The surface that this nanobody covered on its target, a DUF1828 domain-containing protein, took in several strands, a short stretch of helix and the neighboring loops. It mixed exposed aromatic side chains with a number of acidic ones. Both the structures and the effects on binding described here came from computational prediction, and none was measured.

Target sequence: MKKDEIELLGQAIGNYVAKSTKTIWVDKKTMQIATMMIDAYGDTVYVWVEEDGDHCRVSDGGRILFKLDPNEEDHELNETAEEIAVGSGYEFDEDHFEIYVDVDQQNLAQAVMKLAQLQVAISYLG

Starting nanobody: QVQLVESGGGLVQAEGSLRLSCLVSGDISDISSMGWYRQAPGKQREFVARIIRYDYIEYADSVRGRFTISKDNSKKTLYLQMGSLQPEDTAVYYCRLRTRAAYWGQGTQVTVSS

This is the structural model for those sequences.
């Protein structure tokens, strides 16, 4: 495979990711992103992006923990998920079961994809 | 303080429909989830449906396609529209709201006769 053909593969992978990503506005300032990632349950991984001036909040909405612990009784699971999130550079809001990070525009795509990966990892704690 | 009051339960024939309501009073500005749970006699309370942050909706597999959760923020009311009801849906249905803490309603009885 020639060097030019290898670069075309990289672009094709990027185009596949773009084609597989669906975005909608759910209110004036919040976008829901259906990522190409699939969690341990076989479900699409979603990420929310909420605009706040010059920054955006990238959030899982609490979805993965509510899925794993629907009765909100498993404190050890929550502590483990918090440790994983914080160790990856994310924040954990125990009041909302929410994993999030606030980033500027130029770091937004990376934060979305890393949070999607983080949700996949956490989904296997179940 | 937050208070939850369910209504709309009752007796219905199989394949029938009911609409449950949950009126929320108190300070609810910081809600992480609003949902419905149910408890049949001799069983543990189980998740039915919820609305989480950013208005994302989840259903238990046993009710998906038959039940619809919704809310009306102006009326501070959470709804559960239950269709195609079966005897197995017989339970006390509870409204739950989570902010910093979880709050439960008193429950409303739903009985589905064959």
């Amino acid at each position: 495979m020639k060097k030019d053909e290898i670069e075309l593969l990289g672009q094709a992978i990027g185009n596949y990711v773009a084609k597989s990503t669906k975005t909608i506005w759910v209110d004036k300032k919040t976008m829901q992103i259906a990522t190409m990632m699939i969690d341990a349950y076989g479900d699409t991984v979603y990420v929310w992006v909420e605009e706040d001036g010059d920054h955006c909040r990238v959030s899982d909405g609490g979805r993965i923990l509510f899925k794993l612990d629907p009765n909100e009784e498993d404190h050890e699971l929550n502590e483990t998920a918090e440790e994983i999130a914080v160790g990856s550079g994310y924040e954990f809001d125990e009041d909302h079961f929410e994993i999030y990070v606030d980033v500027d525009q130029q770091n937004l795509a990376q934060a979305v994809m890393k949070l999607a990966q983080l949700q996949v990892a956490i989904s296997y704690l179940g | 303080q937050v208070q939850l009051v369910e209504s709309g339960g009752g007796l219905v024939q199989a394949e029938g429909s009911l609409r449950l309501s949950c009126l929320v009073s108190g300070d609810i500005s910081d809600i992480s989830s609003m949902g419905w749970y149910r408890q049949a006699p001799g069983k543990q309370r189980e998740f039915v449906a919820r609305i989480i942050r950013y208005d994302y909706i989840e259903y238990a597999d046993s009710v998906r396609g038959r039940f619809t959760i919704s809310k009306d923020n102006s009326k501070k009311t959470l709804y559960l529209q239950m269709g195609s009801l079966q005897p197995e849906d017989t339970a006390v249905y509870y409204c739950r709201l989570r902010t910093r803490a979880a709050y439960w309603g008193q429950g409303t009885q739903v009985t589905v006769s064959s």

Residues are numbered sequentially along each chain, without an antibody numbering scheme. At the start, the binder's CDR2 lay across the target's strand residues Tyr46, Trp48 and Glu50 and its helical Arg63 and Phe66. CDR1 met the target's His96, arginines in CDR3 paired with its Glu72 and Asp95, and the framework rested against its Pro70. Each design was made from the running best and compared with it.

The first design combined Y54F, E58Y and T99N and was a far poorer predicted binder. It had no reliable pose, so only the old contacts could be read. In CDR2, Tyr54 had hydrogen bonded to the target's Glu50, and Glu58 had formed a salt bridge with the target's Arg63. Phenylalanine lacks the hydroxyl for the first and tyrosine the charge for the second, so either loss may have mattered.

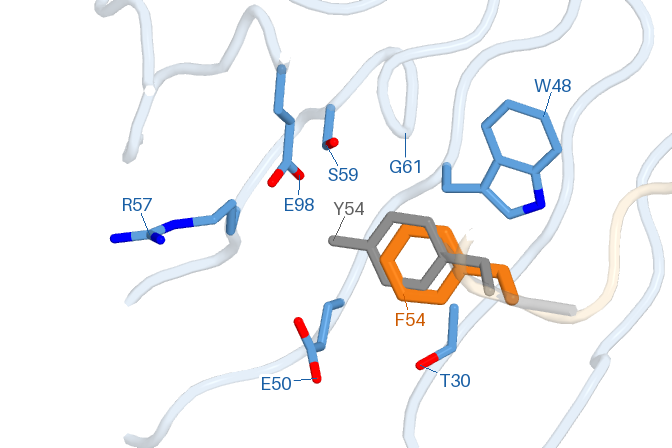
Y54F near the target's Trp48 and Glu50, with the old side chain gray, the new one orange and target residues blue. Dashes in these pictures mark polar contacts in a single prediction; only those that persist from model to model count as bonds in the text.

I52L with R100K was predicted to stabilize the complex and became the running best. Leu52 in CDR2 lay against the target's Arg63 and Phe66, as isoleucine had. Lys100 in CDR3 still touched the target's Asp95 but lost the salt bridge, while the binder's Thr99 gained a backbone hydrogen bond to the target's His96. These contacts did not clearly explain the gain.

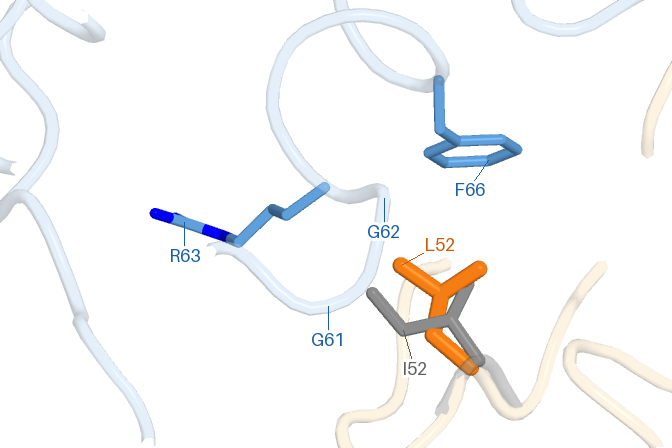
I52L beside the target's Arg63 and Phe66.

Next came L52Y and R53W, which were expected to hurt badly. No dependable pose emerged. Tryptophan could not replace the salt bridge from the binder's Arg53 to the target's Glu98, and two large adjacent rings may have crowded CDR2 against the helix.

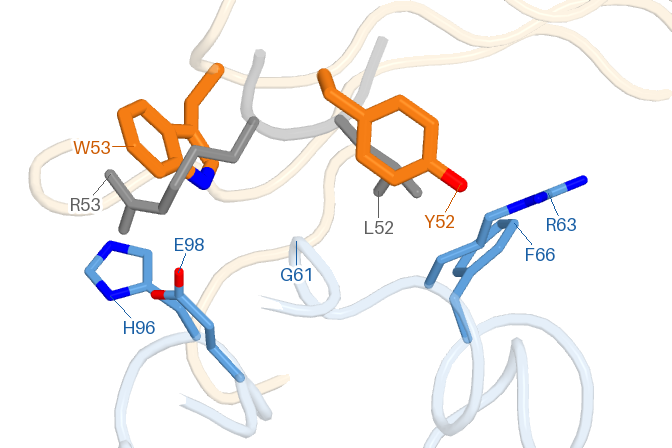
L52Y and R53W with the target's Arg63, Phe66, His96 and Glu98.

Pairing L52I with A102L was computed to be unfavorable. The restored isoleucine touched the target's Arg63 but no longer Phe66, and Leu102 in CDR3 only grazed the target's Glu72. The backbone bond from the binder's Thr99 also disappeared. Leucine, which branches farther from the backbone, may have fitted the helix better than its isomer.

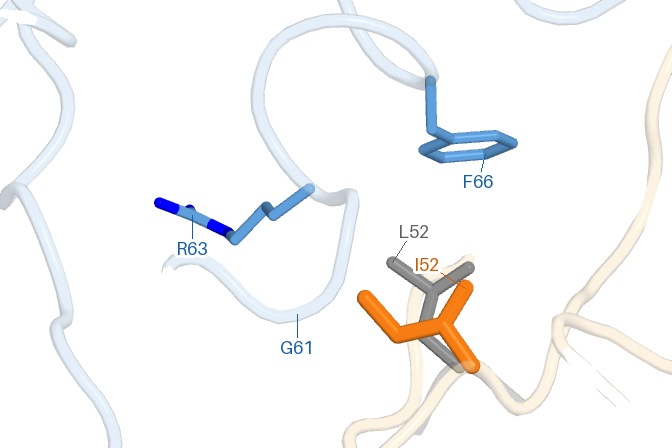
L52I near the target's Gly61, Arg63 and Phe66.

S32R, R53H and Y56T together were predicted to destabilize the complex severely. Arg32 in CDR1 gained salt bridges to the target's Asp93 and Glu98, while His53 traded its predecessor's bridge to Glu98 for a hydrogen bond. Tyr56 in CDR2 had covered the target's Tyr46, Trp48 and Arg63 and hydrogen bonded to that arginine, whereas the small threonine hardly reached the latter two. The new charge pairs apparently could not make up for these losses.

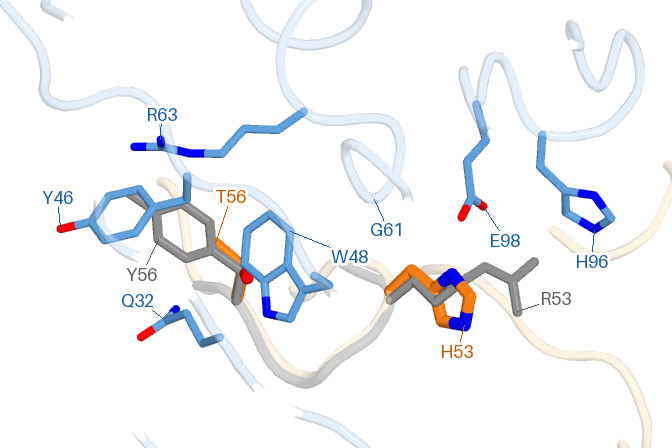
Y56T and R53H with the target's Tyr46, Trp48, Arg63 and Glu98.

The design carrying S33R, L52E and T99Y was a much poorer predicted binder, and its placement was uncertain. Glutamate put a charge where the binder's Leu52 had met the target's Phe66, a plausible cost even with Arg63 nearby. The much larger side chains at binder positions 33 and 99 could also have interfered.

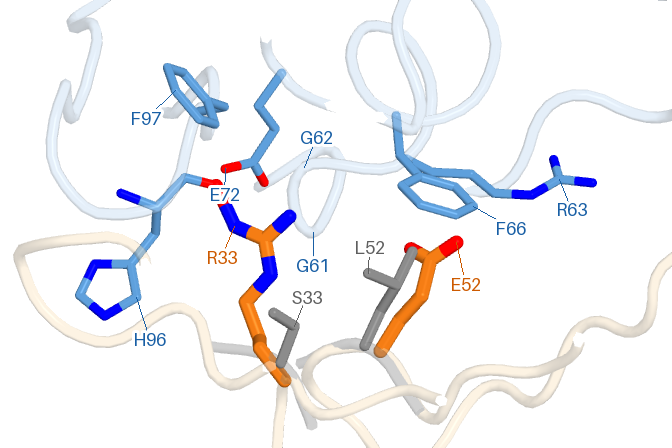
L52E and S33R among the target's Arg63, Phe66, Glu72 and His96.

S32A, R53K and E58L were expected to help, and this design became the running best. The binder's Ala32 kept contact with the target's His96 and added Phe66, while Lys53 preserved the salt bridge to the target's Glu98. Leu58 gave up glutamate's bridge to the target's Arg63 and settled against Phe66 and Lys67 instead. Covering the exposed phenylalanine with nonpolar groups probably contributed, although no mutation was tested alone.

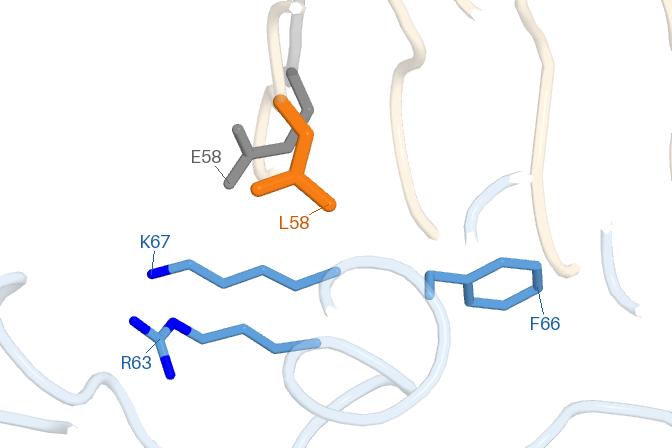
E58L beside the target's Arg63, Phe66 and Lys67.

A32Q, Y54K and Y56R proved highly unfavorable in the computation, which found no trustworthy pose. The binder's Tyr54 had lain over the target's Thr30, Trp48, Ser59 and Gly61, with Tyr56 also against Trp48. Flexible, charged chains were probably poor substitutes for those flat rings, and Arg56 may have been repelled by the target's Arg63.

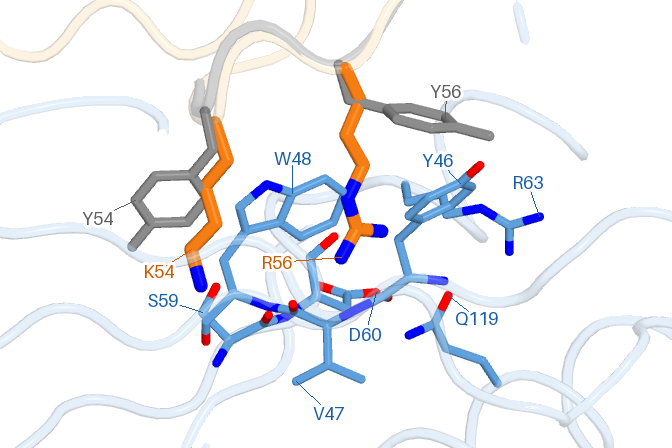
Y56R and Y54K laid onto the earlier design's pose, near the target's Tyr46, Trp48 and Arg63.

Two CDR3 mutations, R96N and K100Y, gave a poorer predicted binder. The shorter, neutral Asn96 lost arginine's salt bridge to the target's Glu72 and made no lasting contact. Tyr100 pressed more fully on the target's Asp95 than lysine had, but the binder's Asp30 lost its hold on the target's His96. The missing polar contacts seem to have outweighed the added packing.

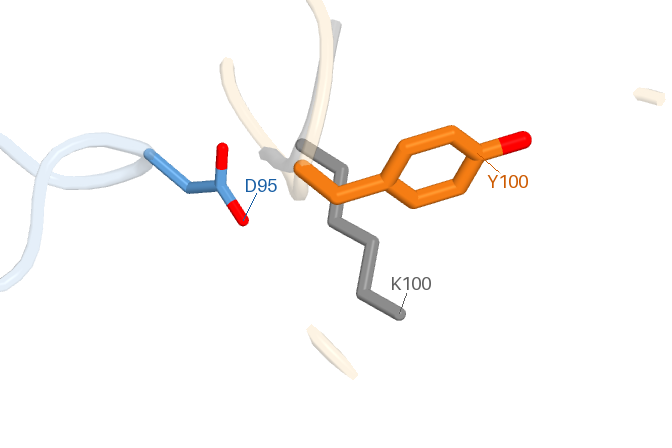
K100Y beside the target's Asp95.

With S33D and Y54L, the complex was predicted to be greatly destabilized, and no pose could be trusted. Aspartate placed a charge where Ser33 in CDR1 had touched the target's Phe66. Leucine at binder position 54 stayed hydrophobic but offered neither a ring for the target's Trp48 nor a hydroxyl for its Glu50.

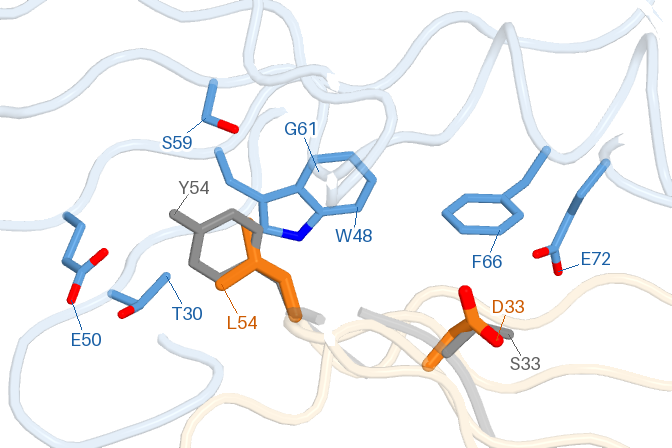
Y54L and S33D laid onto the earlier design's pose, with the target's Trp48, Glu50 and Phe66.

S33D, this time with L58D and T99N, was expected to hurt. The binder's Asp33 and Ala32 both came away from the target's Phe66. Asp58 kept that contact but lost the target's Lys67, and Asn99 leaned on the target's Asp95. Charges around the phenylalanine were probably unwelcome. Since a pose survived here, S33D and T99N looked less likely to have caused the earlier losses of pose than the mutations accompanying them.

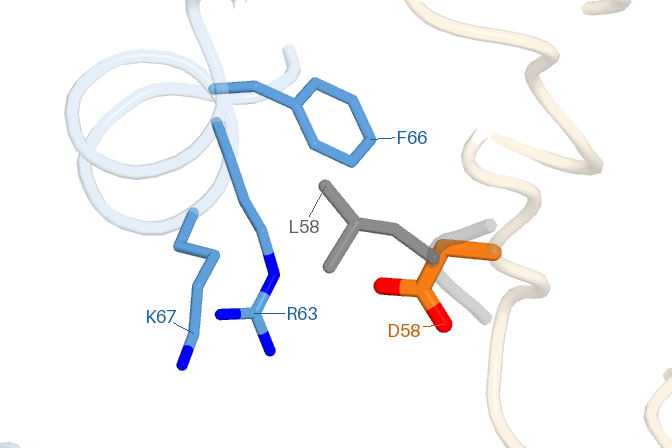
L58D near the target's Arg63, Phe66 and Lys67.

L52I, K53R and L58E restored three starting CDR2 residues and were computed to be unfavorable. Ile52 kept both of leucine's contacts this time. Arg53 still paired with the target's Glu98 but came close to the like charge of its Arg57. Glu58 regained the bridge to the target's Arg63 while leaving Phe66 and Lys67, again suggesting that nonpolar cover was worth more there than a charge pair.

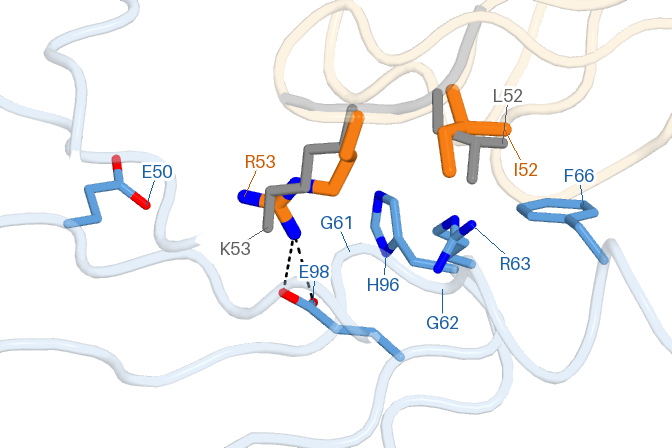
K53R and L52I with the target's Arg63, Phe66 and Glu98.

Y56D and T99I were expected to hurt greatly and left the binder without a convincing pose. Thr99 had only brushed the target's Asp95 and His96, so suspicion fell mainly on binder position 56. Aspartate might complement the target's Arg63, but it could not cover Tyr46 and Trp48 as tyrosine had.

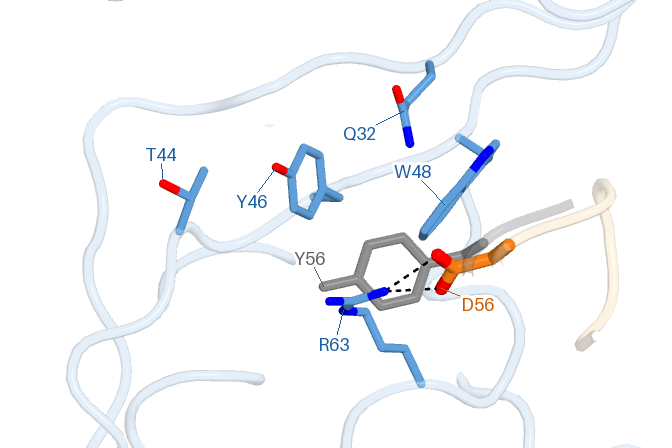
Y56D near the target's Tyr46, Trp48 and Arg63.

Two CDR1 mutations, S33A and M34I, yielded a better predicted binder and a new running best. Ala33 touched the target's Phe66 just as serine had, and position 34 had no stable contact before or after. Removing a hydroxyl beside the ring may have helped, or isoleucine may have supported the loop from within, but the contacts did not settle this.

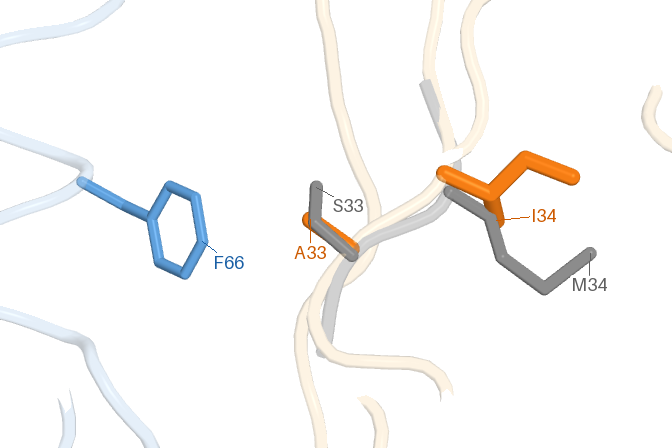
S33A and M34I with the target's Phe66.

Combining Y54L with L58F was predicted to destabilize the complex sharply, and the pose was unresolved. The binder again lost Tyr54's ring and its bond to the target's Glu50. Phenylalanine may also have been too bulky where Leu58 had met the target's Phe66 and Lys67.

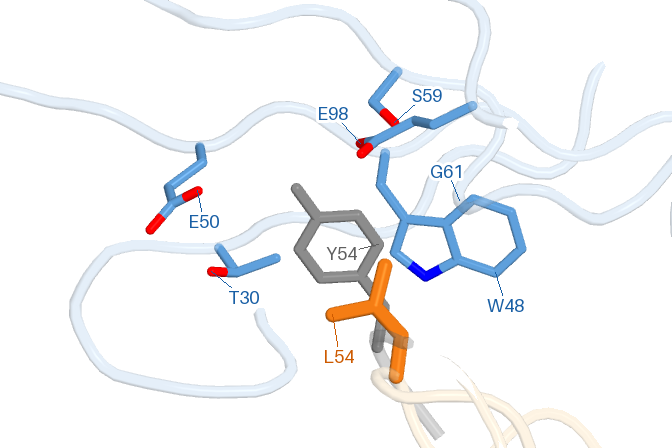
Y54L among the target's Thr30, Trp48, Glu50 and Gly61.

D30N, A33S and L52F were computed to be strongly unfavorable. The binder's Asn30 lost aspartate's backbone hydrogen bond and packing with the target's His96. Phe52 kept leucine's contacts and added the target's Gly62, but the binder's Ser33 and Ala32 left Phe66, and its Arg50 left the target's Pro70. The larger ring may have displaced its neighbors, or CDR1 may have lost an anchor.

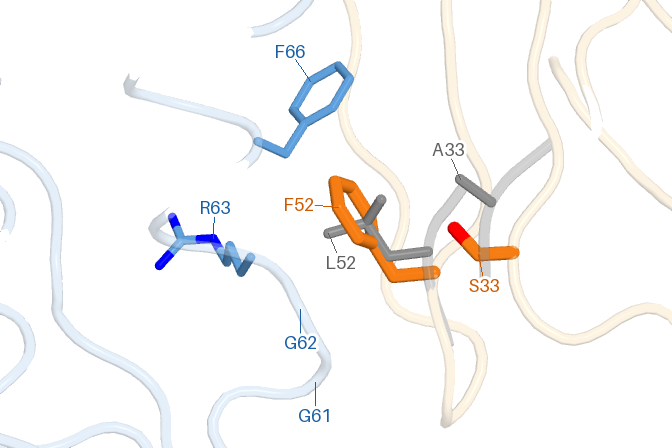
L52F and A33S near the target's Gly62, Arg63 and Phe66.

D55G in CDR2, with A101D and A102S in CDR3, was expected to help and was carried forward. None of these positions held a consistent target contact before or after. Elsewhere, the framework's Phe47 gained a backbone hydrogen bond to the target's Asn71, while the binder's Arg50 lost a salt bridge to the target's Glu72 and its Arg98 left the target's Phe97. Any benefit was probably indirect, perhaps from glycine easing the CDR2 turn.

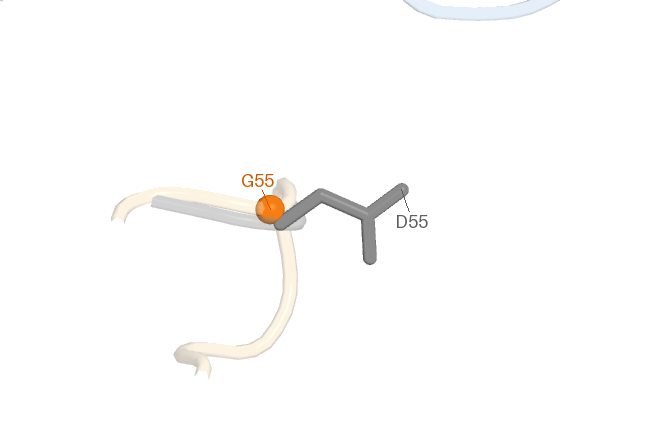
D55G, with no target residue close enough to be drawn.

That design was the overall best, a far better predicted binder than the start, with a confidently modelled interface. It carried S32A, S33A, M34I, I52L, R53K, D55G, E58L, R100K, A101D and A102S.

Final nanobody: QVQLVESGGGLVQAEGSLRLSCLVSGDISDIAAIGWYRQAPGKQREFVARILKYGYILYADSVRGRFTISKDNSKKTLYLQMGSLQPEDTAVYYCRLRTKDSYWGQGTQVTVSS

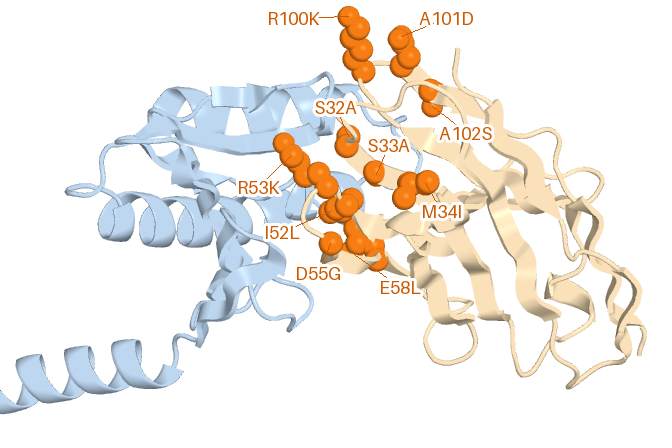
The whole final complex, with the target pale blue, the binder pale orange and side chains that differ from the start as orange spheres.

Although the mutations always came in groups, the predictions favored a consistent pattern. Tyrosines at binder positions 54 and 56 covered the target's Trp48 and hydrogen bonded to its Glu50 and Arg63, and every design replacing either was a far poorer predicted binder. Around the target's Phe66, modest nonpolar side chains were preferred: alanines at 32 and 33, and leucines at 52 and 58. Designs with charges at these positions, or aromatic rings at 52 or 58, fared worse.

Positive charge was favored where it met the target's acids, with the binder's Lys53 facing Glu98 and its Arg96 and Arg98 facing Glu72. The best design also kept Asp30 against the target's His96, and Tyr37, Phe47 and Arg50 around the target's Pro70. Above all, the predictions favored preserving the two CDR2 tyrosines and covering the target's Phe66 without crowding it, and they argued against trading that packing for extra salt bridges.